A minibinder and its variants against a Stage 0 sporulation protein A homolog

The target is a Stage 0 sporulation protein A homolog from Bacillota, or possibly one domain of it: MVYIAVCEDEQEHQERIEWYLKEYSAINCCDFEISFFSTAVDFWAHYQPESFCIVFLDIYLEEGNGIEIGKRLRNLGEDCQMVFITSSRDFAIEGFELKAQHYIIKPITKDKIFEALDRCLVVLSKELQVIRVPNGKLEVAVRLKDIIYVEVFNKISVIHTENEEIKTYLPLSQLENMLGGRPFLRCHRCSIINMNHVEDYTTTDFIMNNGDRVGITRSNSVAVRQKYLDFIFTKVRGEVSAKQ

The starting design is a minibinder of 94 residues: VNLTEGEKEAQRKQLLQLYEDFLAKVLASPKEEQAYKGAFNRFMPLAQIVLGSAAVARFEEIYDVFKQPKTQKQVEEIARLSKKQLRLLIKQTQ

Backbone model:
């Protein structure tokens, strides 16, 4: 389910955007939940953290400004995909500074909406990847991009993220299978790193972006460090999905 | 020619400096190959001496990446990652 907000004060434009979003959903077999807001006040009255994956923002709202909505979302730490819709190009720099996915000049057309959605969904498919792990009686969803590393203490696996530590009874081998390979690397019998969160290494440790050290298996340290070098080289080459 | 450990360390430092000079020119003029080609050509002979042929082949591919059209932000990220690649390869020689 992809949650979409549309901030647009003209009902005819809301209906057009809704029609194109529904057509895209039917053609591409993706599920959208669409919320419409006519004013900035209405948007903020319904806002909850991480409630929207994609936000379409008309820059000129009757009561508010789409650029100001976008600025406030980023100041709150929201990483949602932003698409600005406008009759003017005057705000293209602001859209870029807010990491907007697309900037649509009116009139709103199917091709413009579809292109914006294609770009947003490529990014979201990478950002929305999660694993679900038991944590006591509850199940916790953990975003793969937020995982720094996983380690085992006394048969308890600890998932280290940017914000918290998540403990689970799942064995490390099962977590490795759930993580599905790159950018994750089994570097020790008791540890898996996310190579996107590595700052440096020594012959004995990976140094993670949060300053933590994760041990490298002594018997295979050269090969493990070589896998990280190869990963960095692959990222430099931009070998992205030549075969998706 | 046999080099002392001090001379090898000086070459490692010079190699990193040559690459930093290359990256500075790329970042200043990313669309103008002639602005950064000479700096890359100064880097590569020392890279062969310090790092060997496998590493040189990687930097030839990285150079080809810098020639492709891209945004300034993409150029900056590639520069950062390629410098990390070099620093880690230099560590392997120690």
């Amino acid at each position: 389910m992809v949650y979409i907000a549309v901030c647009e004060d003209e009902q005819e434009h809301q209906e057009r955007i809704e029609w194109y979003l529904k057509e895209y959903s039917a053609i591409n077999c993706c599920d959208f939940e669409i919320s419409f807001f006519s004013t900035a006040v209405d948007f903020w009255a319904h806002y909850q953290p991480e409630s929207f994956c994609i936000v379409f923002l008309d820059i000129y709202l009757e009561e508010g400004n789409g650029i100001e909505i976008g600025k406030r979302l980023r100041n709150l730490g929201e990483d949602c995909q932003m698409v600005f819709i406008t009759s003017s190009r005057d705000f293209a720099i602001e859209g870029f500074e807010l990491k907007a996915q697309h900037y649509i000049i009116k009139p709103i057309t199917k091709d413009k909406i579809f292109e914006a959605l294609d770009r947003c969904l490529v990014v979201l498919s990478k950002e929305l990847q999660v694993i679900r792990v038991p944590n006591g009686k509850l199940e916790v969803a953990v975003r793969l991009k937020d995982i720094i590393y996983v380690e085992v203490f006394n048969k308890i696996s600890v998932i280290h993220t940017e914000n918290e530590e998540i403990k689970t009874y799942l064995p490390l081998s099962q977590l490795e299978n759930m993580l599905g390979g790159r950018p994750f690397l089994r570097c020790h019998r008791c540890s898996i790193i996310n190579m996107n969160h590595v700052e440096d290494y020594t012959t004995t440790d990976f140094i993670m972006n949060n300053g933590d050290r994760v041990g490298i298996t002594r018997s295979n340290s050269v090969a493990v460090r070589q896998k990280y070098l190869d990963f960095i080289f692959t990222k430099v080459r931009g070998e992205v999905s030549a075969k998706q | 020619v046999n080099l002392t450990e001090g001379e090898k360390e000086a070459q490692r430092k010079q190699l990193l400096q040559l690459y930093e000079d290359f990256l500075a020119k790329v970042l200043a003029s990313p669309k103008e190959e002639q602005a950064y080609k000479g700096a890359f050509n100064r880097f590569m002979p020392l890279a062969q001496i310090v790092l060997g042929s496998a590493a040189v082949a990687r930097f030839e591919e990285i150079y080809d990446v810098f020639k492709q059209p891209k945004t300034q932000k993409q150029v900056e990220e590639i520069a950062r990652l390629s410098k990390k690649q070099l620093r880690l390869l230099i560590k392997q020689t120690q």

The site consists of a target helix, which exposes the largely hydrophobic Y228, L229, I232, F233 and V236 among charged neighbours, and a strand carrying E199, D200 and Y201. Binder helix 3 lies over the target's F233, while binder helix 4 reaches both helix and strand. All structures and outcomes here are computed, and none rests on a measured affinity. Each step mutates the template, meaning the best design so far.

The first step changes P to A at position 69, in a loop, and E to N at position 77, in helix 4. Neither original residue holds a lasting contact with the target. Computed binding goes up, and both mutations enter the template. N77 hydrogen-bonds to the target's E239 and rests against it, while A69 only grazes V240. Replacing an acid near E239 with a neutral hydrogen-bond donor plausibly helps, although removing the proline may also contribute.

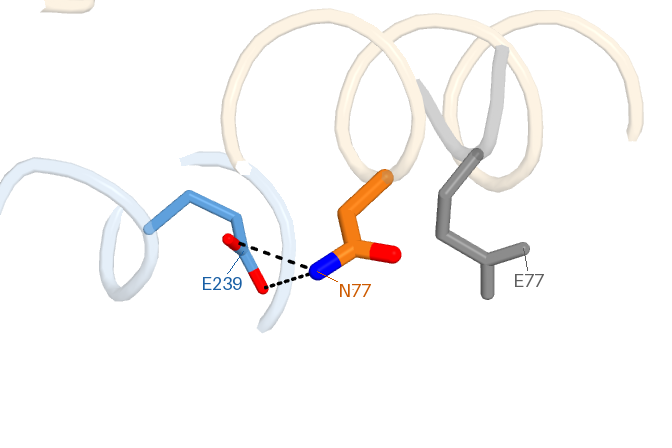
E to N at position 77 is shown beside target E239, with the old side chain gray, the new one orange and the target residue blue. Only one of the repeated predictions is pictured each time, with dashes for its possible hydrogen bonds; the discussion ignores those that don't recur across predictions.

Next come Q to F at position 68 and S to F at position 82. Q68, in helix 3, lies against the target's V240, and S82, in helix 4, brushes V236. The pair is predicted to impair binding severely, and the variant cannot be placed on the target with confidence. One or both rings may be too bulky for the space.

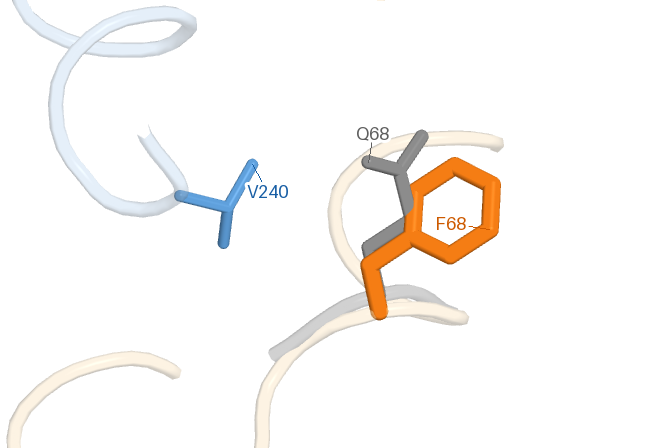
Q to F at position 68 is overlaid on the template's pose, with target V240.

The third step makes A to W at position 69 and K to N at position 91. A69 skims the target's V240, whereas K91, in helix 4, forms a salt bridge with D200 and a hydrogen bond to the Y201 backbone. Computed binding goes down sharply. W69 remains marginal, and N91 offers only a hydrogen bond to D200. The loss of lysine's charge and reach is a likely cause, though the tryptophan cannot be excluded.

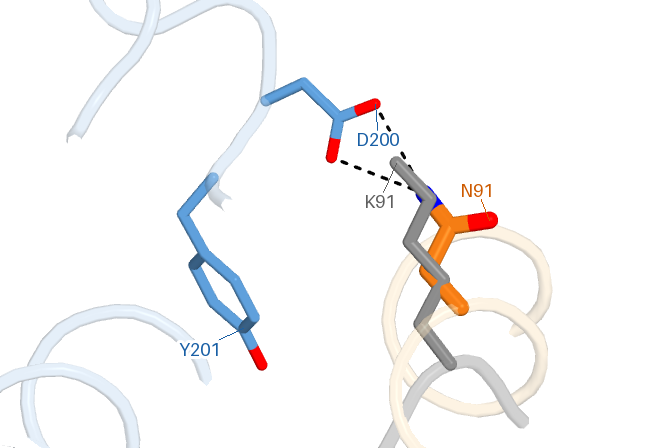
K to N at position 91 appears with target D200 and Y201.

N to H at position 2 alters a loop residue with no stable target contact. The variant underperforms in silico. H2 does not engage the target either, and although the binder's K84 loses its packing against target I232, the contacts do not explain how the effect arises.

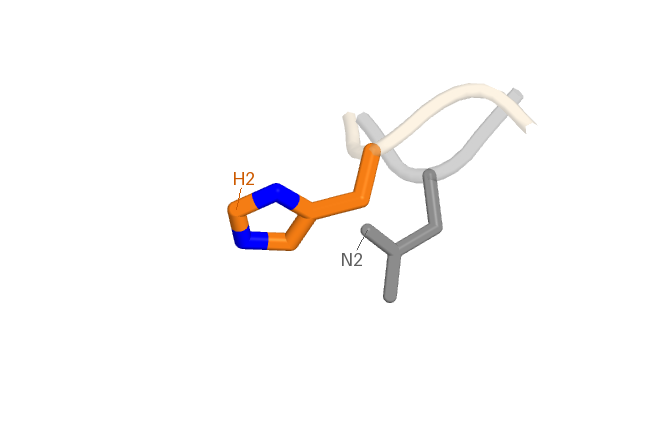
N to H at position 2 is shown, with no target residue near enough to draw.

The fifth step combines R to L at position 58 with L to W at position 89. R58, in helix 3, pairs with the target's D230 and lies against F233, and L89, in helix 4, rests on L229. This variant is predicted to bind far worse and has no reliable bound arrangement. Leucine cannot preserve the salt bridge, and tryptophan may crowd L229, so either could be responsible.

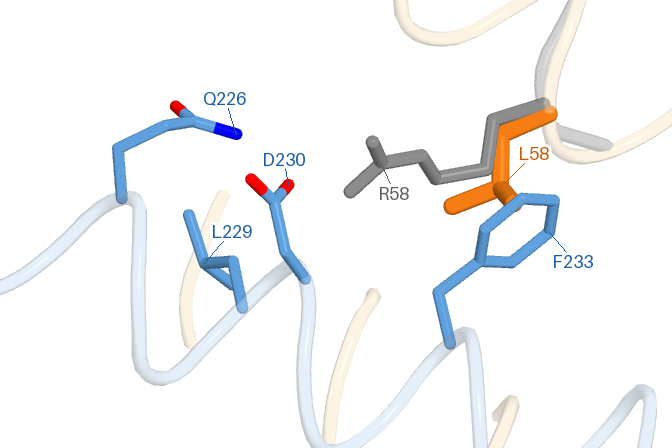
R to L at position 58 is overlaid on the template's pose, with target Q226, L229, D230 and F233.

Q to A at position 34 is then paired with Q to E at position 92. Q34, in helix 2, is outside the interface, while Q92, in helix 4, lightly touches the target's Y201, R225 and L229. The pair is predicted to improve binding and is carried forward. E92 forms a salt bridge with R225 and both hydrogen-bonds to and leans on Y201, whereas A34 stays uninvolved. The new charge pair is the likelier explanation, although it is not tested alone.

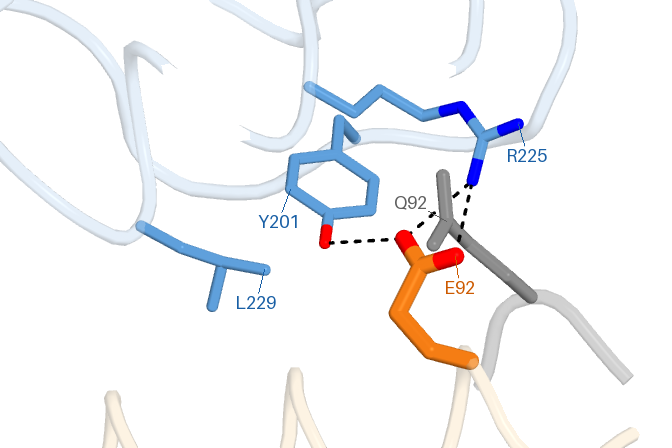
Q to E at position 92 appears with target Y201, R225 and L229.

The seventh step makes E to D at position 61 and Q to Y at position 74. E61, in helix 3, lies against the target's F233 and forms a salt bridge with R237. Q74, in helix 4, hydrogen-bonds to the backbone of target E239. Together the mutations are expected to hurt greatly, and no dependable complex emerges. Aspartate keeps the charge but may be too short, while tyrosine may not fit where the amide meets the backbone.

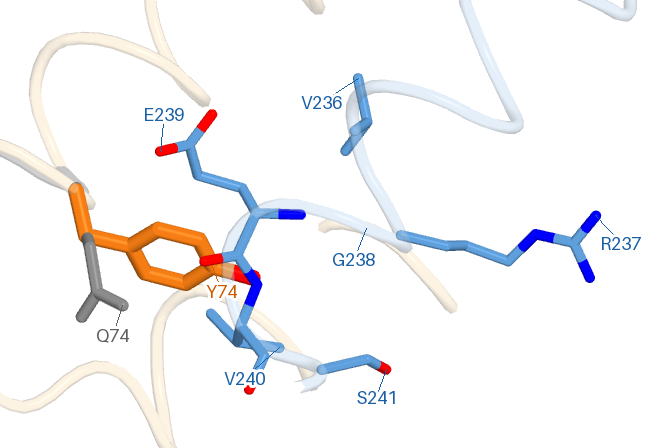
Q to Y at position 74 is overlaid on the template's pose, with target residues V236 through S241.

R to V at position 58 comes with L to F at position 88. R58 engages the target's D230 and F233, and L88, in helix 4, sits among Y201, Y228 and L229. Computed binding goes down steeply. V58 still meets F233 but has no salt bridge, and F88 retains Y201 and L229 but loses Y228. A missing charge and a poorer fit between the target's helix and strand may both matter.

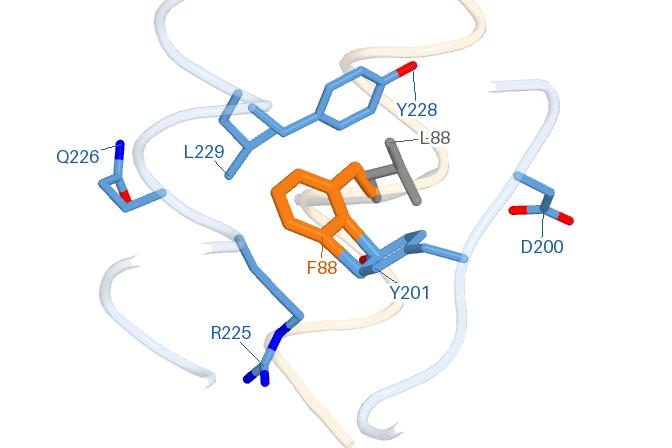
L to F at position 88 is shown among target residues including Y201, Y228 and L229.

The ninth step is Q to L at position 68 alone, replacing the glutamine that rests on target V240. It underperforms badly in silico, leaving the binder's placement uncertain. Leucine might seem a natural partner for valine, but this result and the earlier phenylalanine variant suggest that glutamine's polarity or shape matters. The contacts do not reveal why.

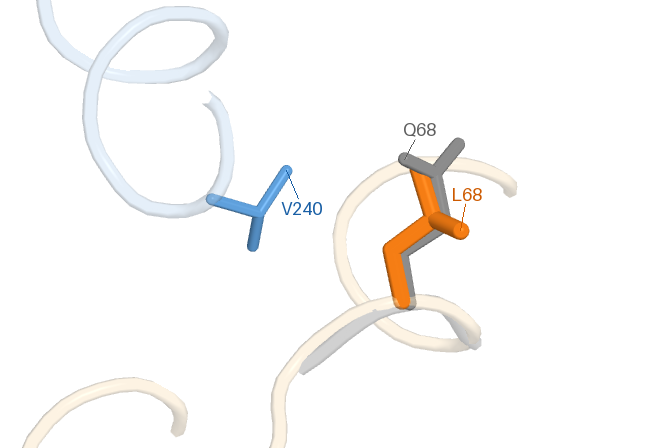
Q to L at position 68 is overlaid on the template's pose, beside target V240.

R to V at position 58 returns, now with K to W at position 84. R58 contacts the target's D230 and F233, while K84, in helix 4, hydrogen-bonds to Y228 and the backbone of V198 and E199. The variant is predicted to bind much worse, with no trustworthy model of the complex. Both mutations remove flexible, positively charged side chains, whose polar interactions the replacements probably cannot reproduce.

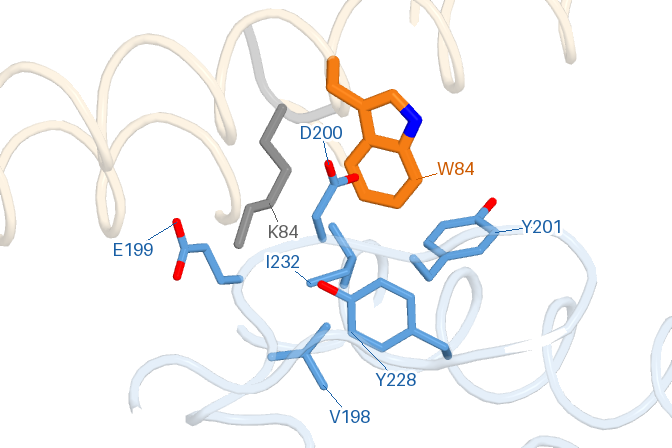
K to W at position 84 appears with target V198 through Y201, Y228 and I232.

The eleventh step makes R to E at position 58, next to target D230 and F233, and L to P at position 88, where leucine meets Y201, Y228 and L229. A large drop in computed binding follows, and the bound geometry is unresolved. Glutamate would be expected to repel D230, and proline, lacking a backbone amide hydrogen, probably disturbs helix 4.

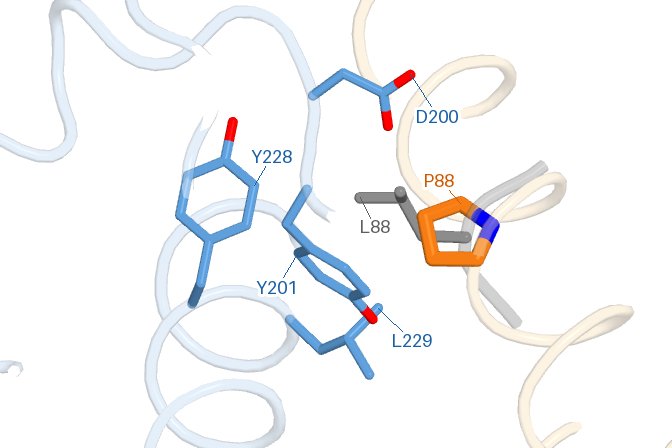
L to P at position 88 is overlaid on the template's pose, with target D200, Y201, Y228 and L229.

K to I at position 84 and L to N at position 89 follow. The lysine bonds to the target's V198, E199 and Y228, and the leucine rests on L229. These mutations are expected to hurt. I84 lies against target I232 without the lysine's hydrogen bonds, and N89 scarcely reaches L229. Hydrophobic contact at position 84 seems an incomplete substitute for the polar bonds, though position 89 may share the cost.

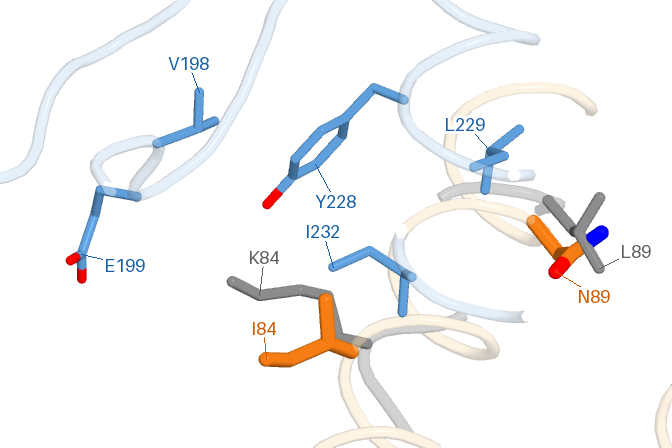
K to I at position 84 and L to N at position 89 appear with target V198, E199, Y228, L229 and I232.

The thirteenth step pairs K to S at position 84 with E to N at position 92. K84 bonds to the target's V198, E199 and Y228, and E92 to Y201 and R225. The variant underperforms by a wide margin in silico. S84 merely brushes target I232, while N92 hydrogen-bonds to Y201 and R225 but cannot form a salt bridge. Serine's short reach and the loss of charge at both positions are plausible causes.

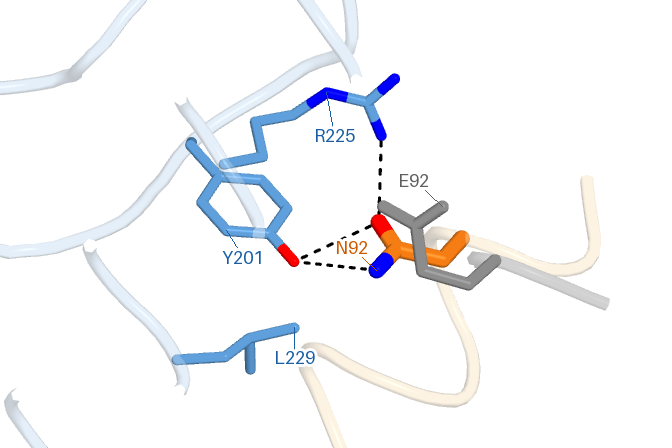
E to N at position 92 is shown with target Y201, R225 and L229.

Q to Y at position 85 replaces a helix 4 residue that hydrogen-bonds to the backbone of target L229. The variant outperforms the template in silico and takes its place. Y85 lies across the target's L229, I232 and F233. Because this mutation stands alone, the gain belongs to it, and covering the hydrophobic patch with a ring appears to be worth more than the lost hydrogen bond.

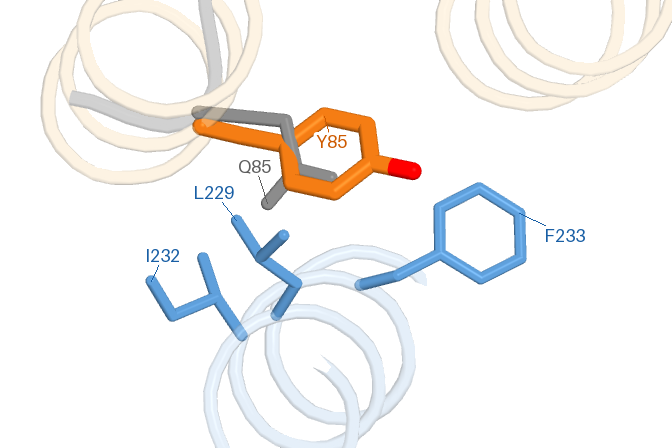
Q to Y at position 85 appears with target L229, I232 and F233.

The fifteenth step makes K to E at position 73 and L to A at position 89, both in helix 4. K73 grazes the target's E50, and L89 rests on L229. Computed binding is essentially unchanged, and the template is retained. E73 has no persistent contact, and A89 hardly reaches L229. The leucine thus seems dispensable here, perhaps because Y85 also covers L229.

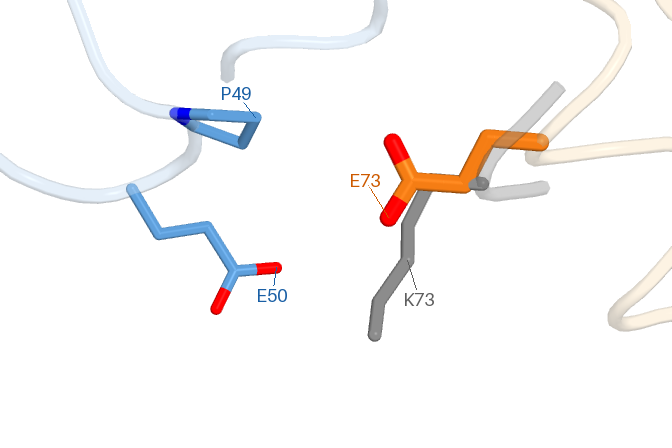
K to E at position 73 is shown beside target P49 and E50.

L to W at position 88 changes only the residue seated among the target's Y201, Y228 and L229. It is predicted to impair binding strongly. W88 keeps those partners and adds E199 and D200, but the binder's K84 loses its hydrogen bond to Y228, and its R87 loses a salt bridge with D200. The larger ring apparently gains contact by displacing useful polar neighbours.

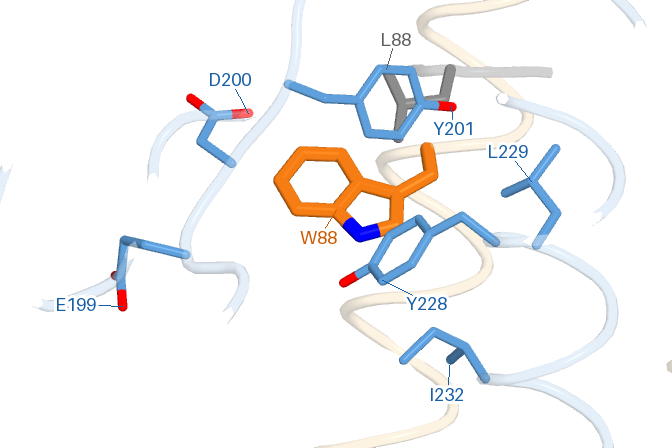
L to W at position 88 appears with target E199, D200, Y201, Y228, L229 and I232.

The seventeenth step makes R to F at position 58 and E to H at position 92, whose template residues form salt bridges with target D230 and R225, respectively. Computed binding goes down. F58 keeps contact with F233, while H92 shifts from Y201 and R225 to V222, Q226 and L229, hydrogen-bonding to Q226. The new contacts probably fail to repay the lost charge pairs.

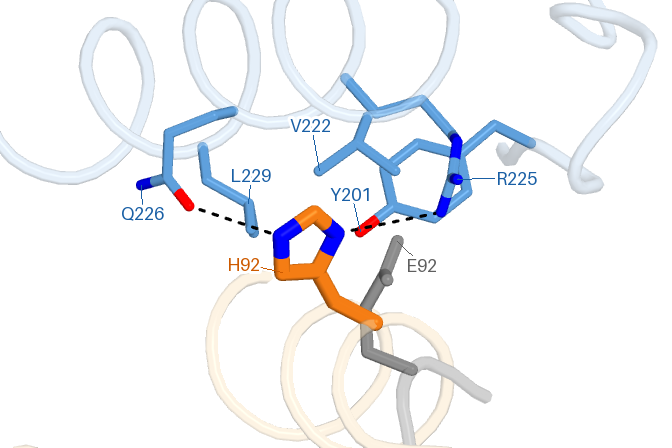
E to H at position 92 is shown with target Y201, V222, R225, Q226 and L229.

Q to E at position 14, in helix 1, is combined with S to N at position 29, in a loop. Neither original residue engages the target steadily. Predicted binding stays about level, so the template stands. The replacements also remain outside the interface, which probably accounts for the result.

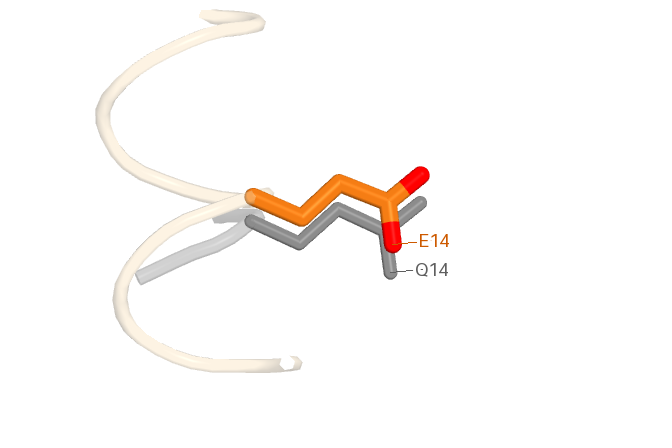
Q to E at position 14 is shown, with no target residue close enough to include.

The best design overall is the template formed at the fourteenth step, carrying A34, A69, N77, Y85 and E92. It is predicted to bind far better than the start, with a confidently modelled interface. Its sequence is: VNLTEGEKEAQRKQLLQLYEDFLAKVLASPKEEAAYKGAFNRFMPLAQIVLGSAAVARFEEIYDVFKQAKTQKQVENIARLSKKYLRLLIKETQ

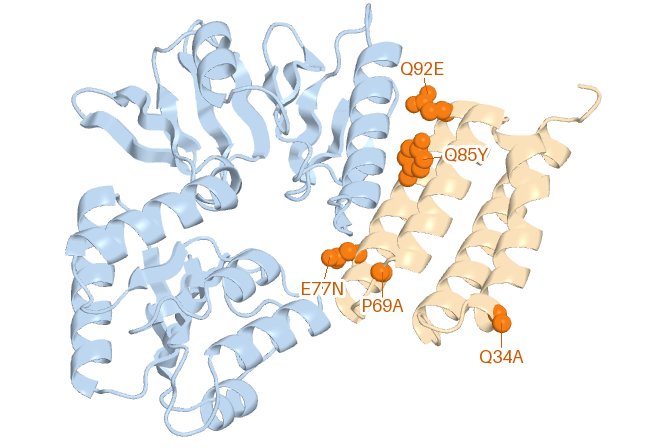
The final complex shows the target in pale blue and the binder in pale orange, with side chains that differ from the start as orange spheres.

Against this target, the predictions favor a closely fitted hydrophobic centre bordered by long, complementary polar side chains. On binder helix 4, the centre takes an aromatic residue at position 85 over the target's L229, I232 and F233, and a leucine at position 88 against Y201, Y228 and L229. The binder's I62, V65 and L81 cover target V236, although they are not varied here.

Around this centre, the predictions favor basic binder residues facing target acids, with R58 at D230 and R87 and K91 at D200, and glutamates facing target arginines, with E61 at R237 and E92 at R225. They also favor lysine at position 84 to reach the V198 backbone and Y228, neutral amides at positions 74 and 77 beside E239, and glutamine at position 68 beside V240. Many of these preferences are inferred from paired mutations, and R87 is supported only by its modelled contact. Position 89 appears to tolerate a small side chain. The changes to avoid, by these predictions, are removing or shortening the charged side chains that bond to the target, placing a large ring or proline at position 88, and making position 68 hydrophobic.